# A helical minibinder against a bacterial methyltransferase domain

A tryptophan marks this site on the target, a bacterial methyltransferase domain-containing protein. It sits in a helix rich in aromatic residues, where a 67-residue minibinder both leans against it and hydrogen-bonds to its backbone. Every structure described here, and every gain, loss or lack of change, is a computed estimate rather than a measurement.

Target sequence: MPASDASILLRLLRGQPRRGSHAQRLQAFYAPQAAAYDSFRERLLHGRRELIAMLDPVAGERIVELGAGTGRNLLFFGDRLAALEQATLVDLCPALLERARERTAKMPNVDVIEDDASRWRPSQPVDCVYLSYALTMIPDWRAAIDNAIAMLRPGGRLGVVDFYVSAARPEAGLVRHGPLTRWFWPRWFGHDGVHPNPEHLALLRARLPDHRLIETRAPVPYLPGLRMPCYRFVGRVGGVRSTPA

Starting binder: MTEKERILFALAFARLEETGNPEPFIELVEFGIISKEEFKELYDYAKENGLDIAEEMKKFYDKKFNQ

Co-folded model of the target and the binder:
């Protein structure tokens, strides 16, 4: 959406318009932008490619995506996907997984599993587990985090990218968000069933003290001046060489 | 809430956060995009957190809706 469109909307929102004519102009203005809004939702999910880069998958590894939806994050692996020993996509929603199976039909090293992210376990430990914009949609997110860690081999890593809103008084080293940010974003995302929760990052840090964390504020498409809090986290479980006998 | 209404909601929030001006939120209530109950929740939250905007929110709301 061009910058002038956002400026026009802000002027109308400042409360100077005649009621009927301004509402009609707003509706007419957005009607031809329906396709742009679909792109808006996809562009809102910042950091997905960067999470895969941080995870740095290598040939021969086994990886799991929990809450994989339609499997679109596999695109960020590029040529590395075929070199993996196995990639497993786990989700509860049959309709989303139908699309995931279509996407992966020609990928012999990809499995698509209809199961609960908080309970499903692979037949053997894996090198990497990640959740990409999934934790904020999982009701039993504590169990999902603990389950993800439990399926990792020693020295394996857990990656998470997601929306984030801080506690009022977050742990030292975490970004503190103001009261209005803490009020607004949960409500705005809640309309999509997405629930940013400061406890997600707190638990990840507590469970995986050996980690990298990048908190950021990403631009929101078509809404200049508004920045969305999100993070990328990669934590590593203890390895065989970390505590030799 | 429709996708267009969510964009307007985000714009009203950006204005409130940037300038402290509650008028865009009040416009959303008038247009039916945000309910009076939802606006009251924000007002109560602003009061509970000691935010200076709470007085302006009540003032502009009463001027628009309650005389």
């Amino acid at each position: 959406m061009p910058a002038s469109d956002a400026s026009i909307l802000l002027r109308l929102l400042r409360g100077q318009p005649r009621r009927g004519s301004h509402a009609q102009r707003l509706q007419a203005f957005y009607a031809p932008q329906a396709a742009a809004y679909d792109s808006f939702r996809e562009r809102l999910l910042h950091g997905r490619r960067e999470l895969i880069a941080m995870l740095d998958p290598v040939a021969g590894e086994r990886i799991v995506e929990l809450g994989a939806g339609t499997g679109r994050n596999l695109l960020f692996f590029g040529d590395r996907l075929a070199a993996l020993e196995q990639a497993t996509l786990v989700d509860l929603c049959p309709a989303l997984l139908e699309r995931a199976r279509e996407r992966t039909a020609k990928m012999p090293n990809v499995d698509v599993i209809e199961d609960d992210a908080s309970r499903w376990r692979p037949s053997q430990p894996v090198d990497c587990v990640y959740l990409s914009y999934a934790l904020t949609m999982i009701p039993d997110w504590r169990a999902a985090i603990d389950n993800a860690i439990a399926m990792l081999r020693p020295g394996g890593r857990l990656g998470v990218v997601d929306f984030y809103v801080s506690a009022a008084r977050p742990e030292a080293g975490l970004v503190r968000h103001g009261p209005l940010t803490r009020w607004f974003w949960p409500r705005w995302f809640g309309h999509d069933g997405v629930h940013p929760n400061p406890e997600h990052l707190a638990l990840l840090r507590a469970r995986l003290p050996d980690h990298r964390l990048i908190e950021t504020r990403a631009p929101v498409p078509y809404l200049p001046g508004l920045r969305m809090p999100c993070y990328r986290f990669v934590g590593r479980v203890g390895g065989v060489r970390s505590t030799p006998a | 809430m429709t996708e267009k209404e969510r964009i307007l909601f985000a714009l009203a929030f950006a204005r409130l956060e940037e300038t402290g001006n509650p008028e865009p939120f009040i416009e959303l209530v008038e247009f039916g995009i945000i309910s009076k109950e939802e606006f009251k929740e924000l007002y109560d939250y602003a009061k509970e957190n000691g935010l200076d905007i709470a007085e302006e929110m009540k003032k502009f709301y009463d001027k628009k809706f309650n005389q």

The tryptophan is W188. The binder's first helix runs past it, also meeting target F184, Y37 and L223, while its third helix lies against target P179 and W183. Each mutant is compared with the current lead, initially the starting binder.

## Y45K+N49E

Predicted binding is essentially unchanged by Y45K+N49E, in the binder's third helix. Y45 touches target P179 and W183 and hydrogen-bonds to the P179 backbone, whereas lysine keeps only W183. E49 stays against P179 and adds a salt bridge to target R182. The binder also shifts, so gains and losses may cancel. Neither swap is kept.

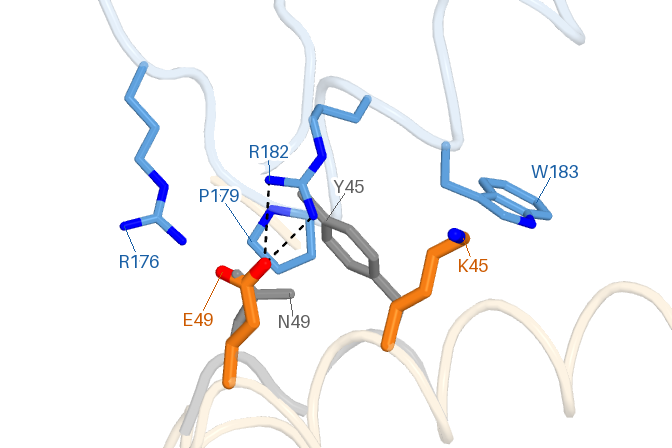
Y45K+N49E near target P179, R182 and W183, with the old binder laid onto the new pose: old side chains gray, new ones orange, target residues blue. Throughout, dashed lines are the polar contacts of just the one model drawn; the discussion ignores those that don't recur across predictions.

## R6E

R6E sharply reduces predicted binding. In the first helix, R6 rests on target W188, hydrogen-bonds to its backbone and forms a salt bridge with D192. The mutant has no reliable placement, plausibly because glutamate's side chain cannot donate hydrogen bonds and would repel D192. Arginine stays.

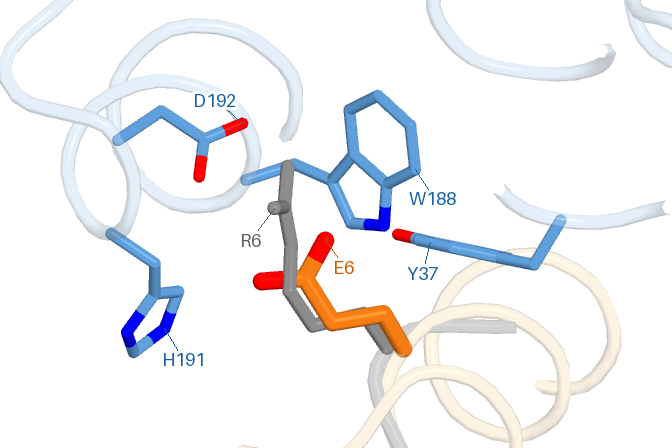
R6E laid onto the earlier pose, near target W188, H191 and D192.

## I7F+L11I

With I7F+L11I, both in the first helix, predicted binding is improved. I7 touches target Y30 and Y37. In a shifted pose, F7 leaves Y30, keeps Y37 and reaches L26, F29, F40, Y222 and L223. I11 retains target L223 and trades L9 for L12 and L26. A ring seems well suited to this aromatic pocket, although the pair cannot apportion credit. This mutant becomes the current lead.

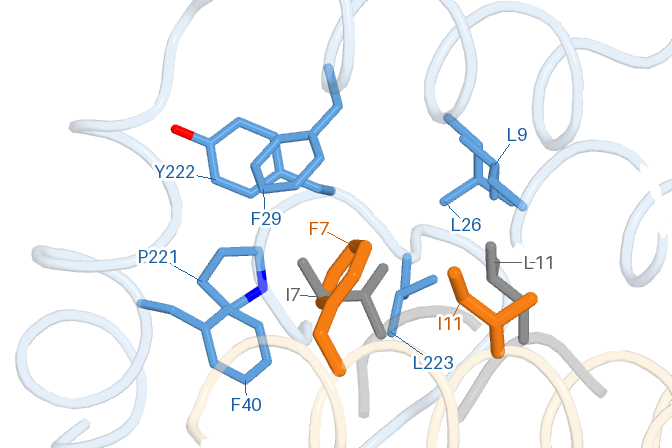
I7F+L11I among target L9, L26, F29, F40, Y222 and L223.

## F25P+L42M

Predicted binding is greatly reduced by F25P+L42M. Binder F25, in the second helix, and L42, in the third, both touch target W183, but the mutant cannot be placed with confidence. Proline removes a ring and may distort its helix, while methionine is a milder change. Their effects are not separated, and both are dropped.

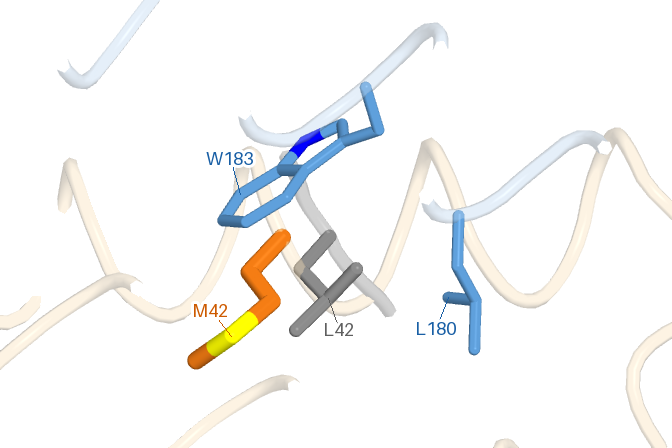
L42M laid onto the earlier pose, beside target L180 and W183.

## E30D+L42Q

E30D+L42Q leaves predicted binding much reduced. E30, in the binder's second helix, forms a salt bridge with target R11, which the shorter aspartate may struggle to reach. Glutamine puts a polar amide where L42 meets target W183. No dependable pose emerges to show which matters more, and the current lead stands.

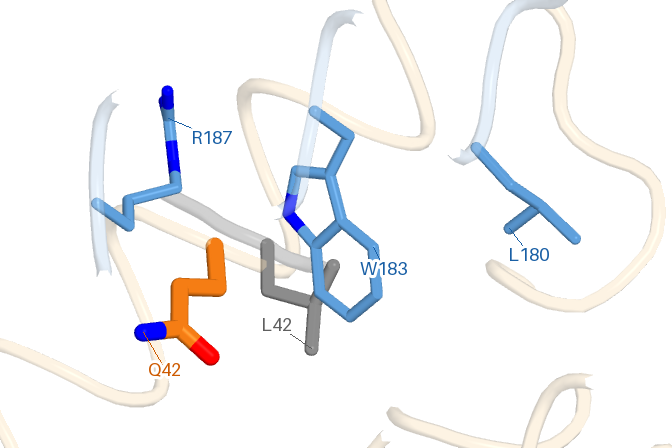
L42Q near target L180, W183 and R187.

## K64Y

For K64Y, predicted binding is about the same. Neither lysine nor tyrosine makes lasting target contact from this spot in the fourth helix. Elsewhere, binder F7 and I11 lose target L26, and F7 loses Y222, suggesting that these contacts are dispensable. The swap is not adopted.

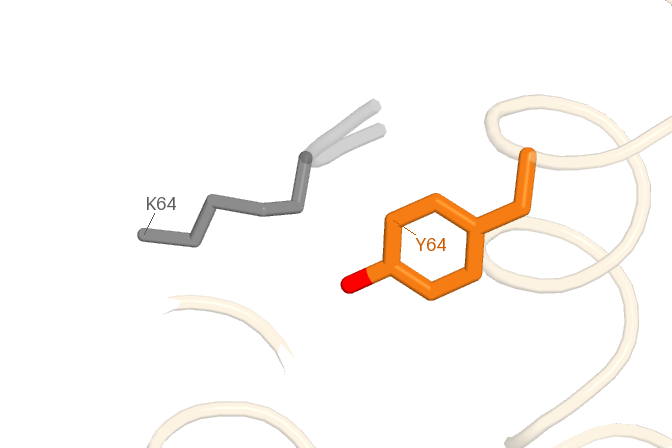
K64Y with the old binder laid onto the new pose, and no target residue close enough to draw.

## F13P+L42H

A large reduction in predicted binding follows F13P+L42H. Binder F13 spans target L180, F184 and L226. Proline would remove that cover and could kink the first helix, while histidine brings polarity to the contact with target W183. The pose becomes uncertain, and both swaps are discarded. The L42 replacements all have partner swaps, so none proves leucine essential.

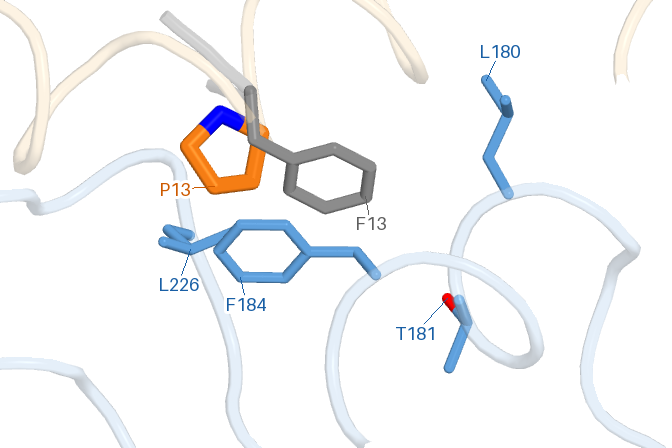
F13P laid onto the earlier pose, near target L180, T181, F184 and L226.

## N49E+L51W

Predicted binding is strongly reduced with N49E+L51W. Binder E49 still touches target P179, and W51, in the loop after the third helix, meets P179 and L180 as leucine does. Binder Y45, however, loses its hydrogen bond to the P179 backbone. Since N49E appeared in a neutral pair earlier, crowding by tryptophan is a reasonable suspicion, but the contacts hardly explain so large a loss. Neither swap is retained.

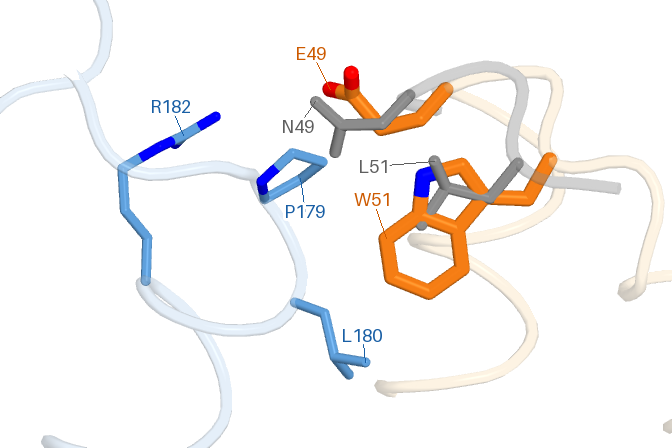
N49E+L51W beside target P179, L180 and R182.

## F25L

F25L reduces predicted binding. The binder's phenylalanine reaches target W183, whereas leucine holds no steady target contact, suggesting that the ring's reach matters. Binder F7 and I11 also shed contacts, but the same ones disappear with K64Y at no evident cost. Phenylalanine remains.

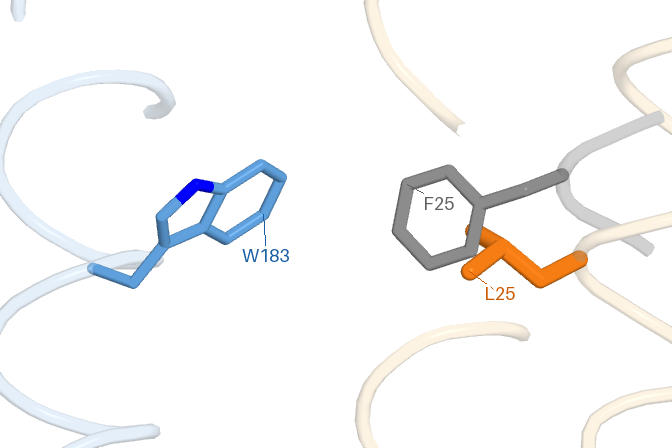
F25L beside target W183.

## I53D

Under I53D, predicted binding is severely reduced, and the model finds no trustworthy pose. I53, in the binder's fourth helix, only grazes target L180, too little to explain the result. Aspartate may place a charge in a nonpolar setting or disturb the binder's own core. The swap is rejected.

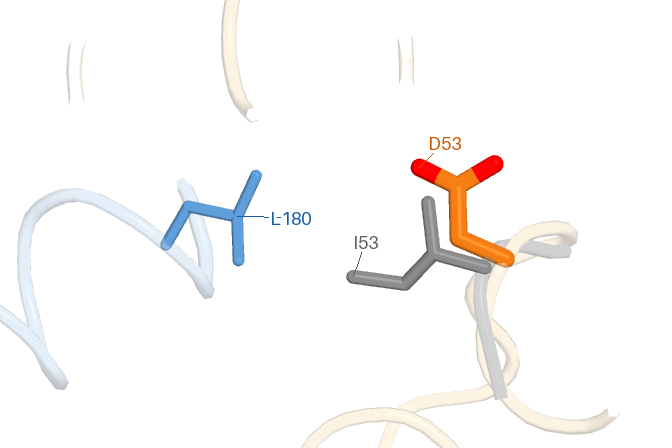
I53D laid onto the earlier pose, near target L180.

## F7L

Predicted binding is reduced by F7L. Leucine keeps target F29, F40 and L223 but gives up L26, Y37 and Y222, and binder R15 moves near the like-charged target R25. This single swap supports a role for the ring in the earlier paired gain, probably through fuller occupation of the pocket. F7 stays.

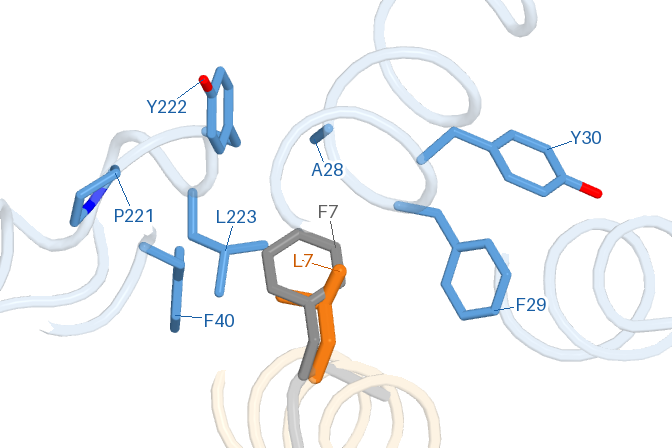
F7L among target F29, Y30, F40, Y222 and L223.

## P24I+F25V

P24I+F25V yields reduced predicted binding. In the binder's second helix, P24 brushes target L12 and F25 touches W183; neither replacement holds a contact. Binder F7 also loses target L26, F29 and Y222. The result agrees with F25L, though removing proline may contribute. The current lead is kept.

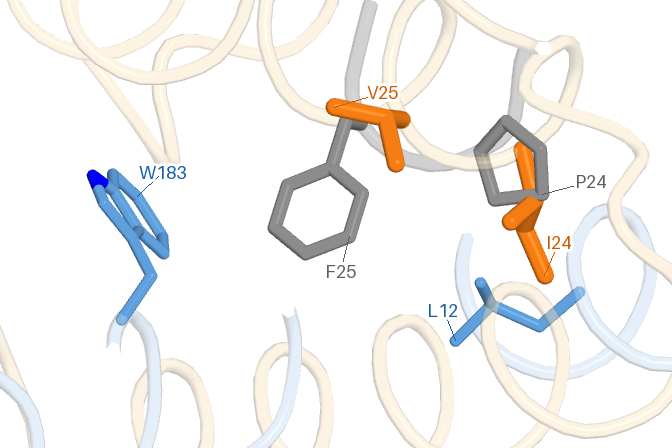
P24I+F25V near target L12 and W183.

## F9R+F31I

With F9R+F31I, predicted binding is heavily reduced. Binder F9 lies against target W183, F184 and W188, and binder F31 covers target A3, I8 and R11. The mutant lacks a credible pose. Arginine introduces charge into an aromatic cluster and isoleucine offers less surface, so either could be responsible. Both phenylalanines stay.

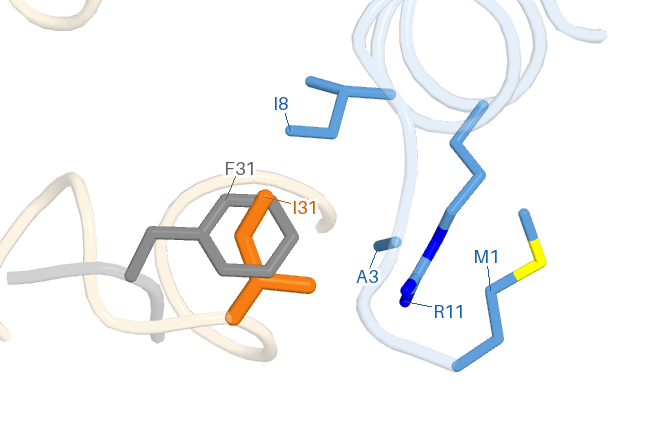
F31I near target M1, A3, I8 and R11.

## R6E in the I7F+L11I background

R6E, now made in the current lead, reduces predicted binding drastically and leaves the pose unresolved. Here R6 lies near the like-charged target R41, which glutamate might be expected to suit. Its hydrogen bonds to W188 and salt bridge with D192 apparently matter more, and arginine is retained.

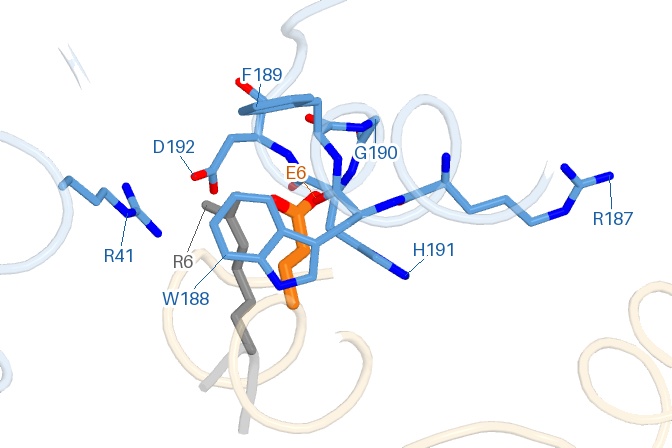
R6E laid onto the earlier pose, near target R41, W188, H191 and D192.

## A10L

Predicted binding is greatly improved by A10L. Alanine, in the binder's first helix, only skims target F184, W188, L223 and L226. Leucine settles against all of them and reaches F40 and W185, apparently filling a hydrophobic hollow. Binder F13 also gains target W185, and Y45 adds a hydrogen bond to target R182. The swap is kept.

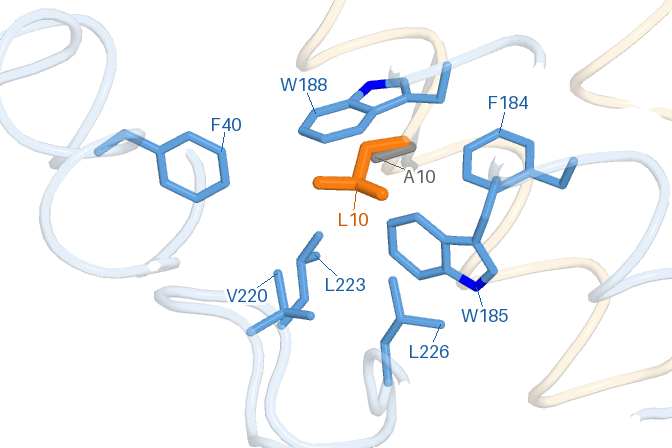
A10L among target F40, F184, W185, W188, L223 and L226.

## The final design

The best design combines I7F+A10L+L11I. Its predicted binding is much improved over the start, and its interface is modelled with confidence.

Final binder: MTEKERFLFLIAFARLEETGNPEPFIELVEFGIISKEEFKELYDYAKENGLDIAEEMKKFYDKKFNQ

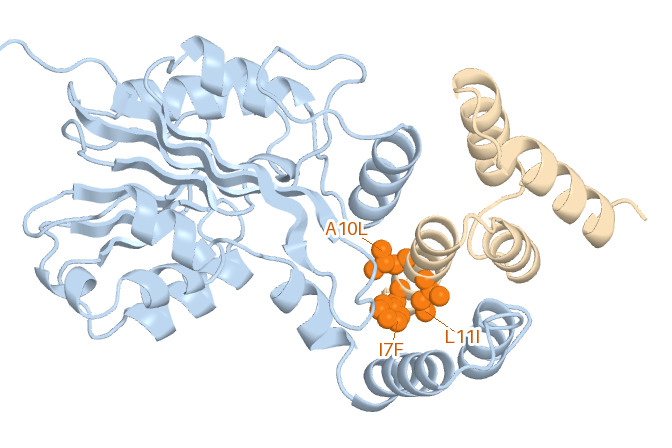
The final complex, with the target pale blue, the binder pale orange and side chains that differ from the start as orange spheres.

## What this target wants from a binder

The predictions favor a first helix that combines a polar anchor with close hydrophobic packing. Binder position 6 suits arginine, engaging target W188 and D192. Position 7 prefers phenylalanine to leucine among target F29, Y37 and F40, and position 10 prefers leucine to alanine between target F40, F184 and W188.

Farther out, the models favor phenylalanine at binder position 25 against target W183, and isoleucine over aspartate at 53. Binder F9, F13, F31, L42, L51 and the E30 salt bridge look worth preserving, although the evidence comes only from paired swaps. Position 64 tolerates tyrosine, and 45 and 49 tolerate a joint change.

The computed results argue against negative charge facing target D192 and against trimming the rings at binder positions 7 and 25. More tentatively, they discourage prolines within the contacting helices, polar groups at nonpolar contacts and extra bulk at binder position 51.